The target is an enoyl-CoA hydratase from Chloroflexota, a member of an enzyme family known for its role in fatty acid breakdown. The sequence used may be one domain of the protein.

Target sequence: MRAGFGPPLLITPYSVNLANAKELLLTGDIVDADEAARIGLVNRVVPHDELMAECEKVGKKICLLPQLGVKLTKEAVNRAMEELGYLNAVRHNLELIALFDTSTSPEQEKFNGISEADGLRAALNWRDARFKALY

The site combines an exposed strand, Asn43 to Pro47, with a helical face running from His48 to Met81. The binder is an 85-residue minibinder.

Starting binder: SDKGVLRLLFGLYMQAMSFDEDGNYYKVIYLAVDPENSNLVWVEKDKDGNAKLTIKNLITGEETEEDLDPDITEREALDILEKYQ

Co-folded model of the target and the binder:
Amino acid sequence: MRAGFGPPLLITPYSVNLANAKELLLTGDIVDADEAARIGLVNRVVPHDELMAECEKVGKKICLLPQLGVKLTKEAVNRAMEELGYLNAVRHNLELIALFDTSTSPEQEKFNGISEADGLRAALNWRDARFKALY
Amino acid sequence: SDKGVLRLLFGLYMQAMSFDEDGNYYKVIYLAVDPENSNLVWVEKDKDGNAKLTIKNLITGEETEEDLDPDITEREALDILEKYQ
Repeated sequence: MRAGFGPPLLITPYSVNLANAKELLLTGDIVDADEAARIGLVNRVVPHDELMAECEKVGKKICLLPQLGVKLTKEAVNRAMEELGYLNAVRHNLELIALFDTSTSPEQEKFNGISEADGLRAALNWRDARFKALY
Repeated sequence: SDKGVLRLLFGLYMQAMSFDEDGNYYKVIYLAVDPENSNLVWVEKDKDGNAKLTIKNLITGEETEEDLDPDITEREALDILEKYQ
């Protein structure tokens, strides 16, 4: 993810192992479906034309269970995430987002300067060119 | 061949995404499971750009559709789905 600092960064460390989470978040790399499944970012990959059927299958399994059990299991999993510090991480990350939003950097000033002088497309091209040099 | 991914989120949401052969996603659907009524509920845009809420009973297979504002945002769609969990 190559856009600033924000809420999507909150879930990744809880969804994948820390090494993969750090790499994705710090590089902004894009992963394909198979890699996303391999590292645990998504549950599974299916052919596109089977995707809705797979969603229905999961939904049916949930609906066949005792409803109180489903609600308590959902609560237990959510509480386990809270015990791992998820809610505190959300609160602390909001502070970091606010700090980022009120700050400036040489990179942001350069981007903004190009955007004001030559338009948004030119600023994006400048930024993308820096990444292309790595290939 | 196009690929789909399924991810469960907090709550009873599912996120379904479709990817083209170049790895670019082109369809994202959020779905809520409503276990009290045995329904799967989701928001999507149809081929004409109209936003619709679909409720499918997972036991009978019956579907109903409700028109939504075609300019509905992702956040607004998720807010609607929360009402079914």

The binder's first strand pairs with the target's strand, while later strands and loops lie against the helices. Every structure and outcome here comes from prediction, and none has been measured. Each variant is made from the running best and compared with it.

## Variant 1: position 5

Binder Val5, which rests against target Ala33 and Val42 from the first strand, changes to Glu. The swap is predicted to be neutral, so the starting design stays. Glu touches the same residues, probably using its hydrocarbon stem in place of valine's methyl groups.

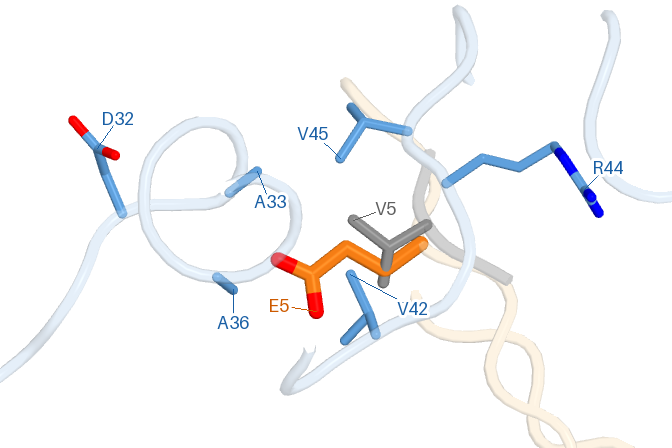
Binder Val5 to Glu near target Ala33 and Val42, with the old side chain gray, the new one orange and target residues blue. Dashes in these pictures mark polar contacts in a single prediction; the text counts only contacts that most of the models share.

## Variant 2: position 63

Binder Glu63 to Val alters a sixth-strand residue with no lasting target contact. Predicted binding is essentially unchanged, and the swap is dropped. Val also stays clear of the target, which likely explains the indifference.

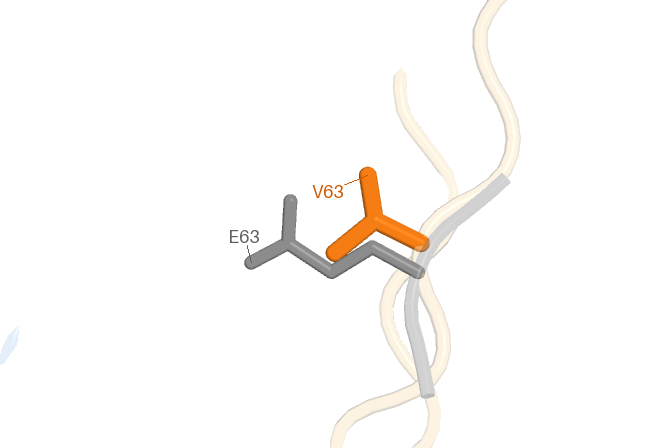
Binder Glu63 to Val, with no target residue near enough to draw.

## Variant 3: position 6

Binder Leu6 to Asn replaces a residue that pairs backbones with target Asn43 and Arg44 and leans on Arg44. The predicted effect is negligible, and Leu stays. Asn gives up the side-chain packing, while binder Val5 picks up target Val45. The backbone hydrogen bonds survive and may be what matters most here.

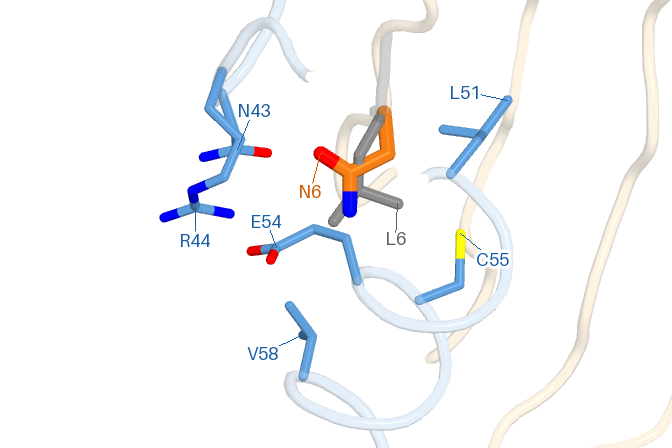
Binder Leu6 to Asn beside target Asn43 and Arg44.

## Variant 4: positions 6, 19, 26 and 40

The binder takes Leu6 to Gln, Phe19 to Trp, Tyr26 to Phe and Leu40 to Arg. Leu6 pairs with the target strand, Phe19 grazes target Ala33, Tyr26 hydrogen-bonds to target His48, and Leu40 lies on target Glu56.

The set is predicted to be strongly deleterious and is discarded. No reliable pose emerges. Phe lacks the hydroxyl that Tyr offers for hydrogen bonding, but no single swap can be blamed.

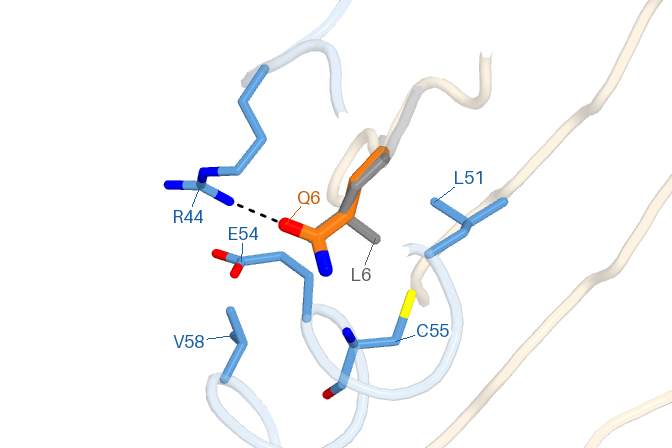
Binder Leu6 to Gln with target Arg44, Leu51, Glu54, Cys55 and Val58.

## Variant 5: position 5

Binder Val5 to Ala trims the side chain touching target Ala33 and Val42. This is a better predicted binder and becomes the running best.

Ala keeps only the Val42 contact. Binder Leu6 shifts from target Arg44 onto Cys55 and Val58, binder Phe19 reaches target Asp32, and binder Ser18 stops packing on target His48. A side chain smaller than Val or Glu may let the strand settle so that its neighbour meets the helix's nonpolar surface.

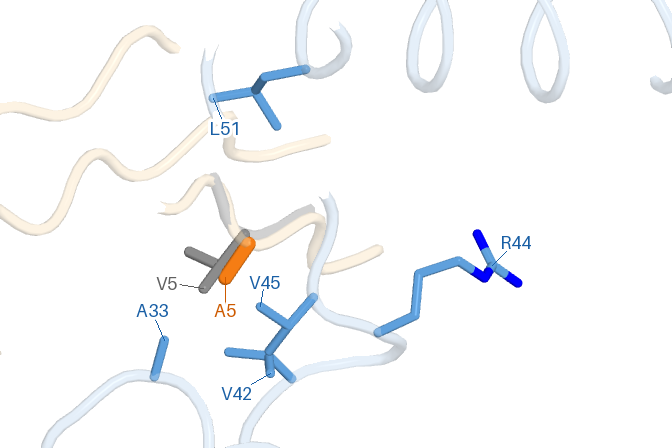
Binder Val5 to Ala near target Ala33, Val42 and Val45.

## Variant 6: position 24

Binder Asn24 to Asp adds a charge to a loop residue without steady target contact. It is predicted to be neutral and is not kept. Asp finds no partner either, and binder Leu6 slips off target Val58 at no evident cost.

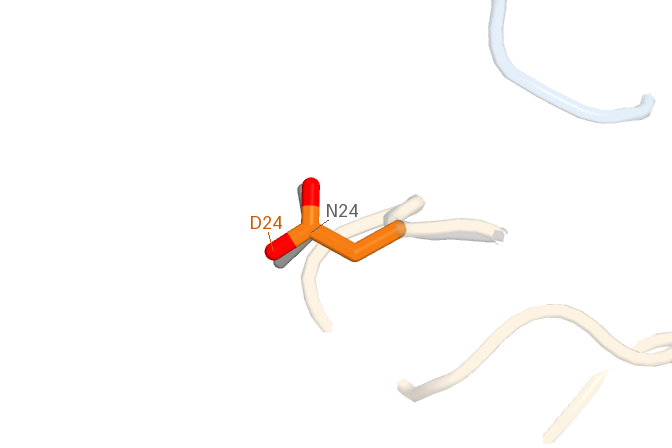
Binder Asn24 to Asp, with no target residue within drawing range.

## Variant 7: position 4

Binder Gly4, whose backbone hydrogen-bonds to that of target Val46, becomes Glu. The predicted effect is strongly negative, so Gly remains.

Glu keeps the backbone bond, hydrogen-bonds to target His48 and packs against His48 and Leu51. However, binder Asp2 loses its packing on His48, and binder Leu6 leaves target Cys55 and Val58. Fitting a side chain into this tight spot probably displaces the strand, a cost that the new contacts do not repay.

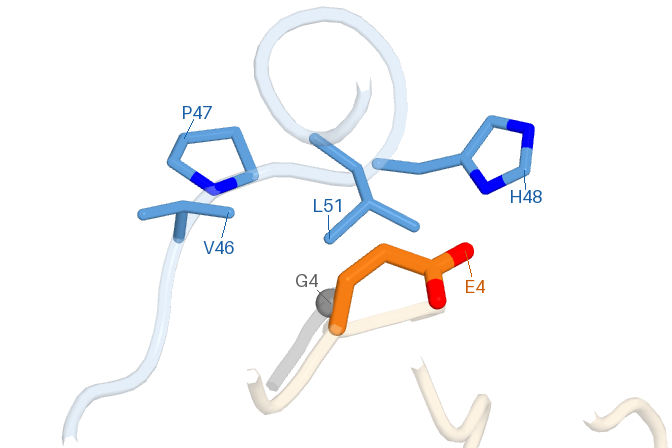
Binder Gly4 to Glu among target Val46, Pro47, His48 and Leu51.

## Variant 8: position 31

Binder Leu31 to Met changes a third-strand residue lying on target Met52 and Cys55. Predicted binding holds level, and Leu is retained. Met covers the same patch, which appears to accept either of these similarly sized nonpolar side chains.

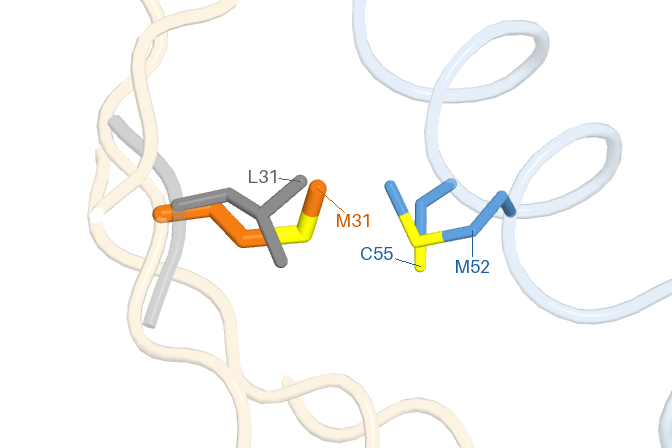
Binder Leu31 to Met against target Met52 and Cys55.

## Variant 9: positions 2, 5, 9 and 10

The binder swaps are Asp2 to Thr, Ala5 to Phe, Leu9 to Asp and Phe10 to Lys. Asp2 pairs backbones with target His48, Ala5 touches target Val42, Leu9 has no steady partner, and Phe10 rests on target Met81 and Tyr86.

The result is a much poorer predicted binder and is set aside. Thr2 preserves its predecessor's contacts, Phe5 adds target Val45, Asp9 remains free, and Lys10 only brushes target Lys74 and Asn78. Binder Arg7 also loses its hydrogen bond to the backbone of target Leu41. Bulk at position 5 and lost nonpolar packing at position 10 are both plausible causes.

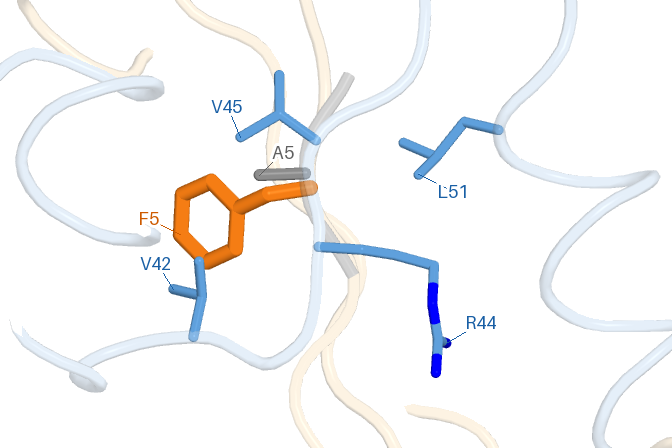
Binder Ala5 to Phe near target Val42, Arg44 and Val45.

## Variant 10: positions 9, 12, 17 and 36

This variant combines binder Leu9 to Asn, Leu12 to Asn, Met17 to Ile and Glu36 to Ser. Leu9 lacks steady contacts and Leu12 packs against target Val70 and Lys74. Met17 skims target Val42 and Leu51, and Glu36 skims target Gln67.

The combination is predicted to be beneficial, and all four swaps enter the running best. Asn9 stays free, while Asn12 hydrogen-bonds to target Lys74 through a backbone contact and also to Asn78. Ile17 meets target Phe5, and Ser36 hydrogen-bonds to Gln67. Short polar side chains seem suited to this polar stretch of helix, although the credit cannot be divided.

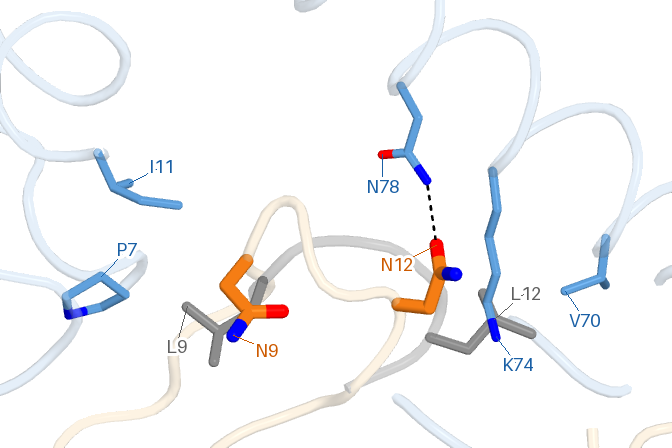
Binder Leu12 to Asn and Leu9 to Asn, with target Ile11, Val70, Lys74 and Asn78.

## Variant 11: position 58

Binder Leu58, a loop residue spanning target Glu56, Gly59 and Lys60, changes to Lys. The predicted effect is negative, and Leu stays.

Lys forms a salt bridge with Glu56 but abandons Gly59 and Lys60, and binder Asn12 loses its hydrogen bonds to target Lys74 and Asn78. An exposed ion pair is probably a poor trade for covering the flat patch that a glycine leaves on a helix.

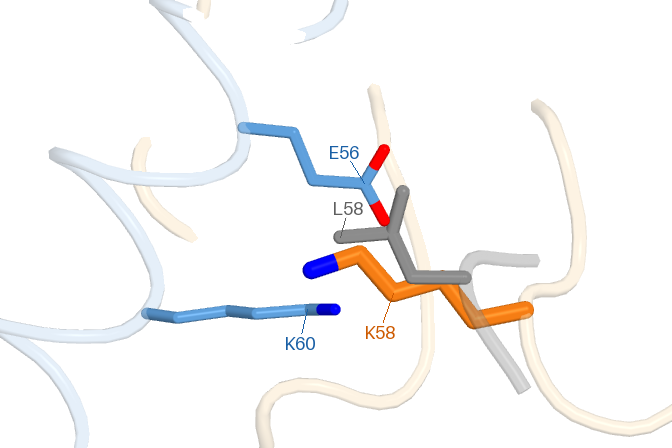
Binder Leu58 to Lys near target Glu56 and Lys60, with the old binder overlaid on the new pose.

## Variant 12: positions 3, 7, 36 and 85

The binder receives Lys3 to Tyr, Arg7 to Ala, Ser36 to Glu and Gln85 to Asn. Lys3 forms a salt bridge with target Asp34. Arg7, Ser36 and Gln85 hydrogen-bond to the target's Leu41 backbone, Gln67 and Lys74, respectively.

Together the swaps are predicted to be deleterious, and none is kept. All those polar links vanish, leaving Tyr3 on target Val45, Ala7 on Val42, Glu36 on Gln67 and Asn85 scarcely reaching Lys74. Their combined loss likely explains the decline.

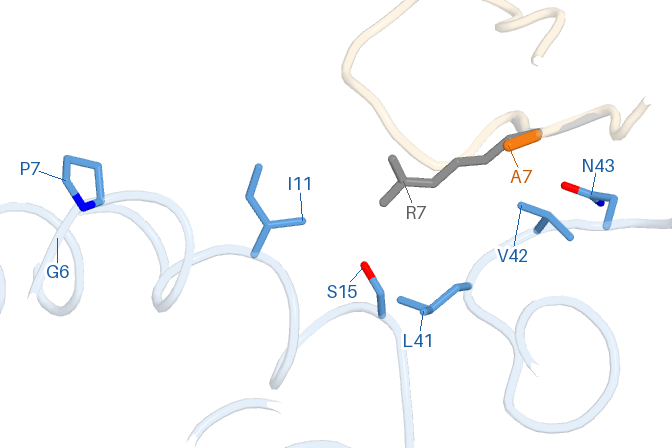
Binder Arg7 to Ala near target Leu41, Val42 and Asn43.

## Variant 13: position 10

Binder Phe10 to Pro replaces a loop residue that touches target Met81 and makes a backbone hydrogen bond to Asn78. The swap is predicted to be neutral and is not adopted. Pro loses that bond but packs on target Ile11 and Met81, suggesting that a compact nonpolar ring can stand in for an aromatic one.

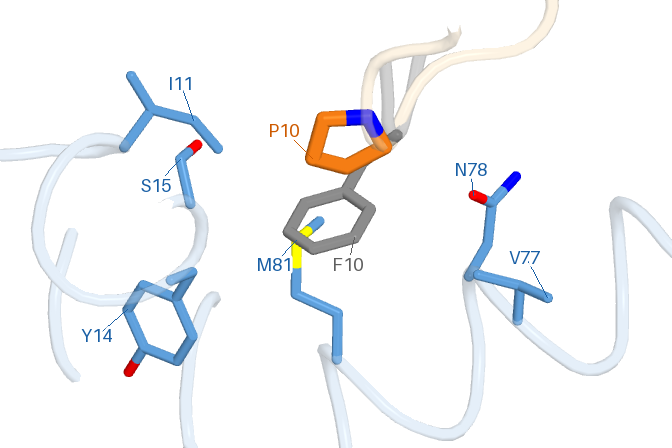
Binder Phe10 to Pro near target Ile11, Asn78 and Met81.

## Variant 14: positions 2, 8, 12 and 40

Here the binder carries Asp2 to Gln, Leu8 to Arg, Asn12 to Tyr and Leu40 to His. On the target, Asp2 pairs with His48, Leu8 has a backbone hydrogen bond to Asn43, Asn12 bonds to Lys74 and Asn78, and Leu40 touches Glu56.

This is a poorer predicted binder, so the running best stands. Gln2 and Arg8 retain the backbone bonds, and His40 adds target Cys55. Tyr12 lies on Lys74 without hydrogen bonds, a possible cause, though placing Arg8's charge near a nonpolar patch could also contribute.

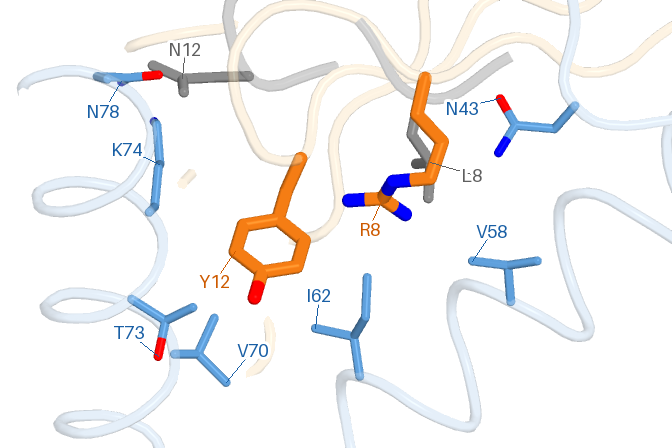
Binder Asn12 to Tyr and Leu8 to Arg, with target Asn43, Val58, Ile62, Lys74 and Asn78.

## Variant 15: positions 7, 12, 16 and 58

The swaps are binder Arg7 to Ile, Asn12 to Gln, Ala16 to Tyr and Leu58 to His. Arg7 bonds to target Leu41, Asn12 to target Lys74 and Asn78, Ala16 faces target Leu51, and Leu58 covers the patch around target Gly59.

The predicted effect is severely negative, and the variant is dropped. The binder has no dependable placement, so its contacts cannot be read. Tyr may be too large for Ala16's space, but the other swaps also disturb interface residues.

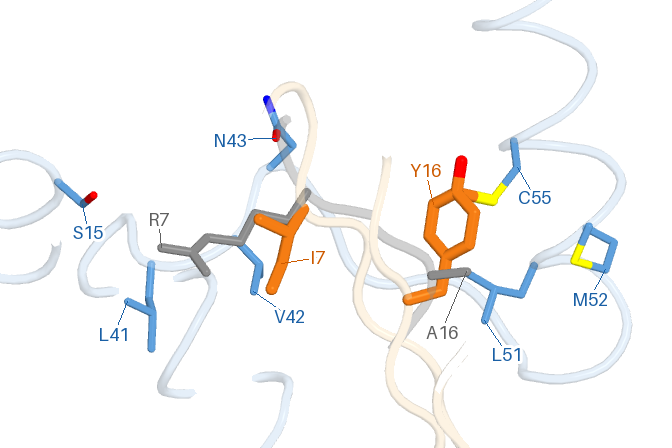
Binder Arg7 to Ile and Ala16 to Tyr, with target Leu41, Val42, Leu51, Met52 and Cys55.

## Variant 16: position 8

Binder Leu8, with its backbone hydrogen bond to target Asn43, becomes Phe. Predicted binding is about the same, and Leu remains. Phe keeps the bond and reaches target Val58 and Ile62. The ring evidently fits, though the contacts do not explain why the extra packing brings no gain.

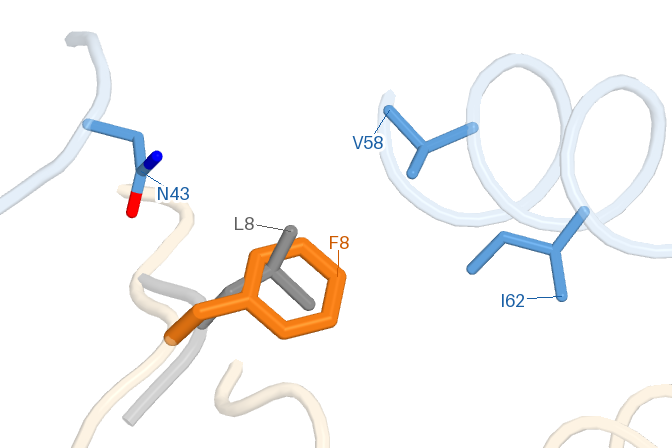
Binder Leu8 to Phe beside target Asn43, Val58 and Ile62.

## Variant 17: position 2

Binder Asp2 to Gln removes the charge from the residue that packs and pairs backbones with target His48. It is predicted to be neutral and is not carried forward. Gln keeps both interactions, as Thr did, so this contact probably depends mainly on the backbone.

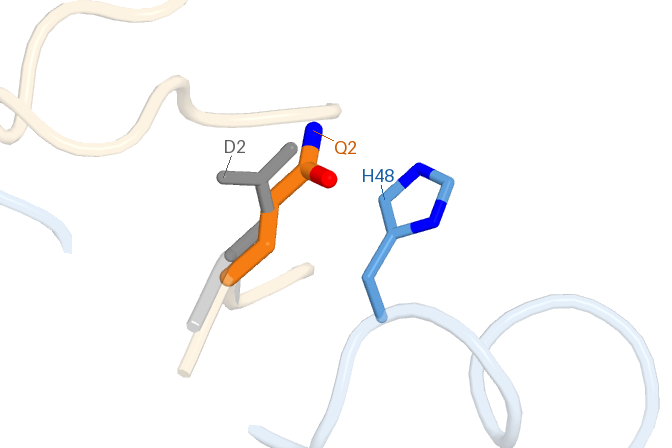
Binder Asp2 to Gln next to target His48.

## Variant 18: positions 7, 16, 40 and 58

The binder takes Arg7 to Lys, Ala16 to Arg, Leu40 to Tyr and Leu58 to His. Their original target partners are, in order, Leu41 and Val42, Leu51, Glu56, and the patch around Gly59.

The set is predicted to be highly deleterious and is discarded. Lys7 misses the Leu41 hydrogen bond, and Arg16 spreads over target Leu51, Met52 and Cys55. Tyr40 bonds to the backbone of target Glu56 and Lys60, while His58 only grazes target Cys63. Binder Leu6 loses much of its packing. A large charged residue at position 16 may pry the surfaces apart, though it is not tested alone.

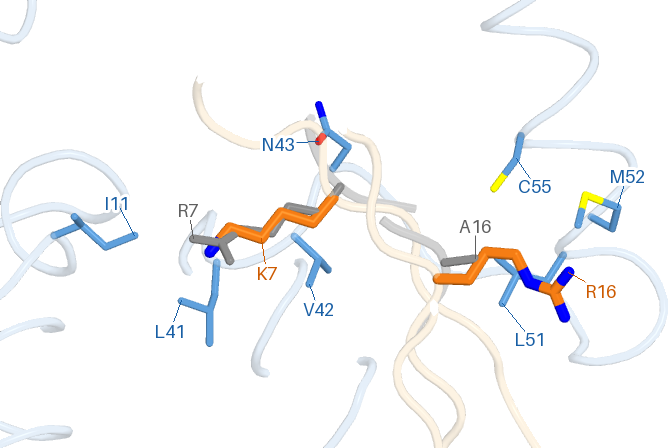
Binder Arg7 to Lys and Ala16 to Arg, with target Leu41, Val42, Leu51, Met52 and Cys55.

## Variant 19: positions 6, 7, 19 and 56

This variant has binder Leu6 to Phe, Arg7 to Asn, Phe19 to Ile and Lys56 to Tyr. Leu6 sits between the target's strand and helix, Arg7 bonds to target Leu41, Phe19 covers target Asp32 and Ala33, and Lys56 forms a salt bridge with target Glu56.

The predicted effect is negative, leaving the running best in place. Phe6 keeps its contacts and adds target Arg44. However, Asn7 touches only target Val42, Ile19 hardly reaches Ala33, and Tyr56 cannot form the salt bridge. These losses probably outweigh the added packing.

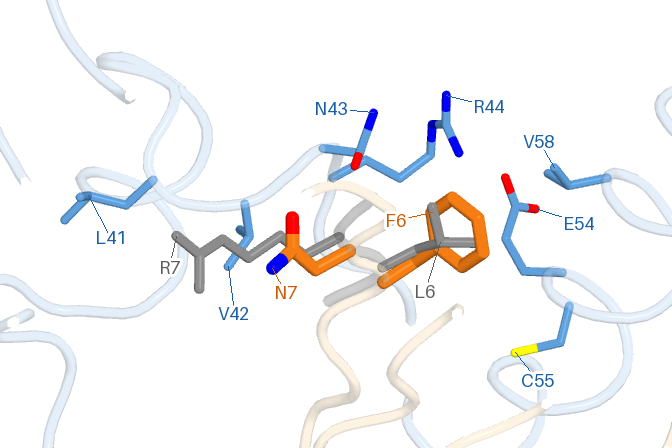
Binder Leu6 to Phe and Arg7 to Asn, with target Leu41 to Arg44, Glu54, Cys55 and Val58.

## What this target wants

The overall best is variant 10, which carries Val5 to Ala, Leu9 to Asn, Leu12 to Asn, Met17 to Ile and Glu36 to Ser. It is a far better predicted binder than the start, with a confidently modelled interface.

Final binder: SDKGALRLNFGNYMQAISFDEDGNYYKVIYLAVDPSNSNLVWVEKDKDGNAKLTIKNLITGEETEEDLDPDITEREALDILEKYQ

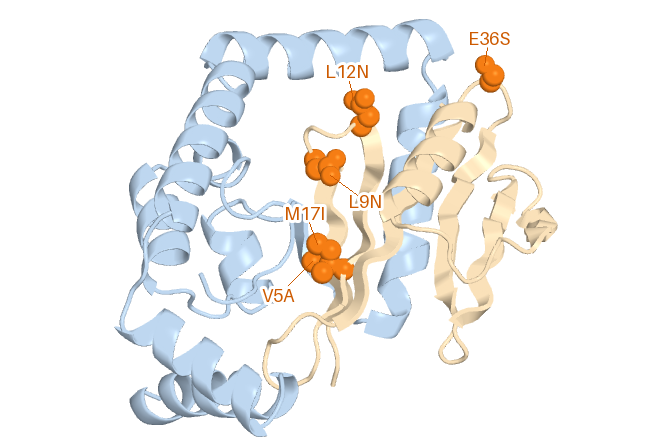
The final complex, with the target pale blue, the binder pale orange and side chains that differ from the start shown as orange spheres.

The predictions favor a binder strand whose positions 2, 4, 6 and 8 hydrogen-bond along target His48, Val46, Arg44 and Asn43. Side chains can vary at positions 2, 6 and 8, but single swaps favor Gly over Glu at position 4 and Ala over Val at position 5.

Against the target helix from Leu51 to Ile62, the favored design places nonpolar residues: binder Met14, Ala16, Leu31, Val33, Leu40, Trp42 and Leu58. Binder position 10 also supplies a nonpolar ring for target Met81.

Around this core, the predictions favor polar partners: binder Lys3 for target Asp34, Arg7 for the Leu41 backbone, Asn12 for Lys74 and Asn78, Ser36 for Gln67, Lys56 for Glu56 and Gln85 for Lys74. The evidence for these comes from grouped swaps and is less certain.

The clearest things to avoid are Glu at binder position 4 and Lys at position 58. Bulk at position 16 and replacing Arg7 are also suspect, since every variant containing either is a poorer predicted binder. Added contacts alone do not ensure a predicted gain, particularly when they come at the expense of existing ones.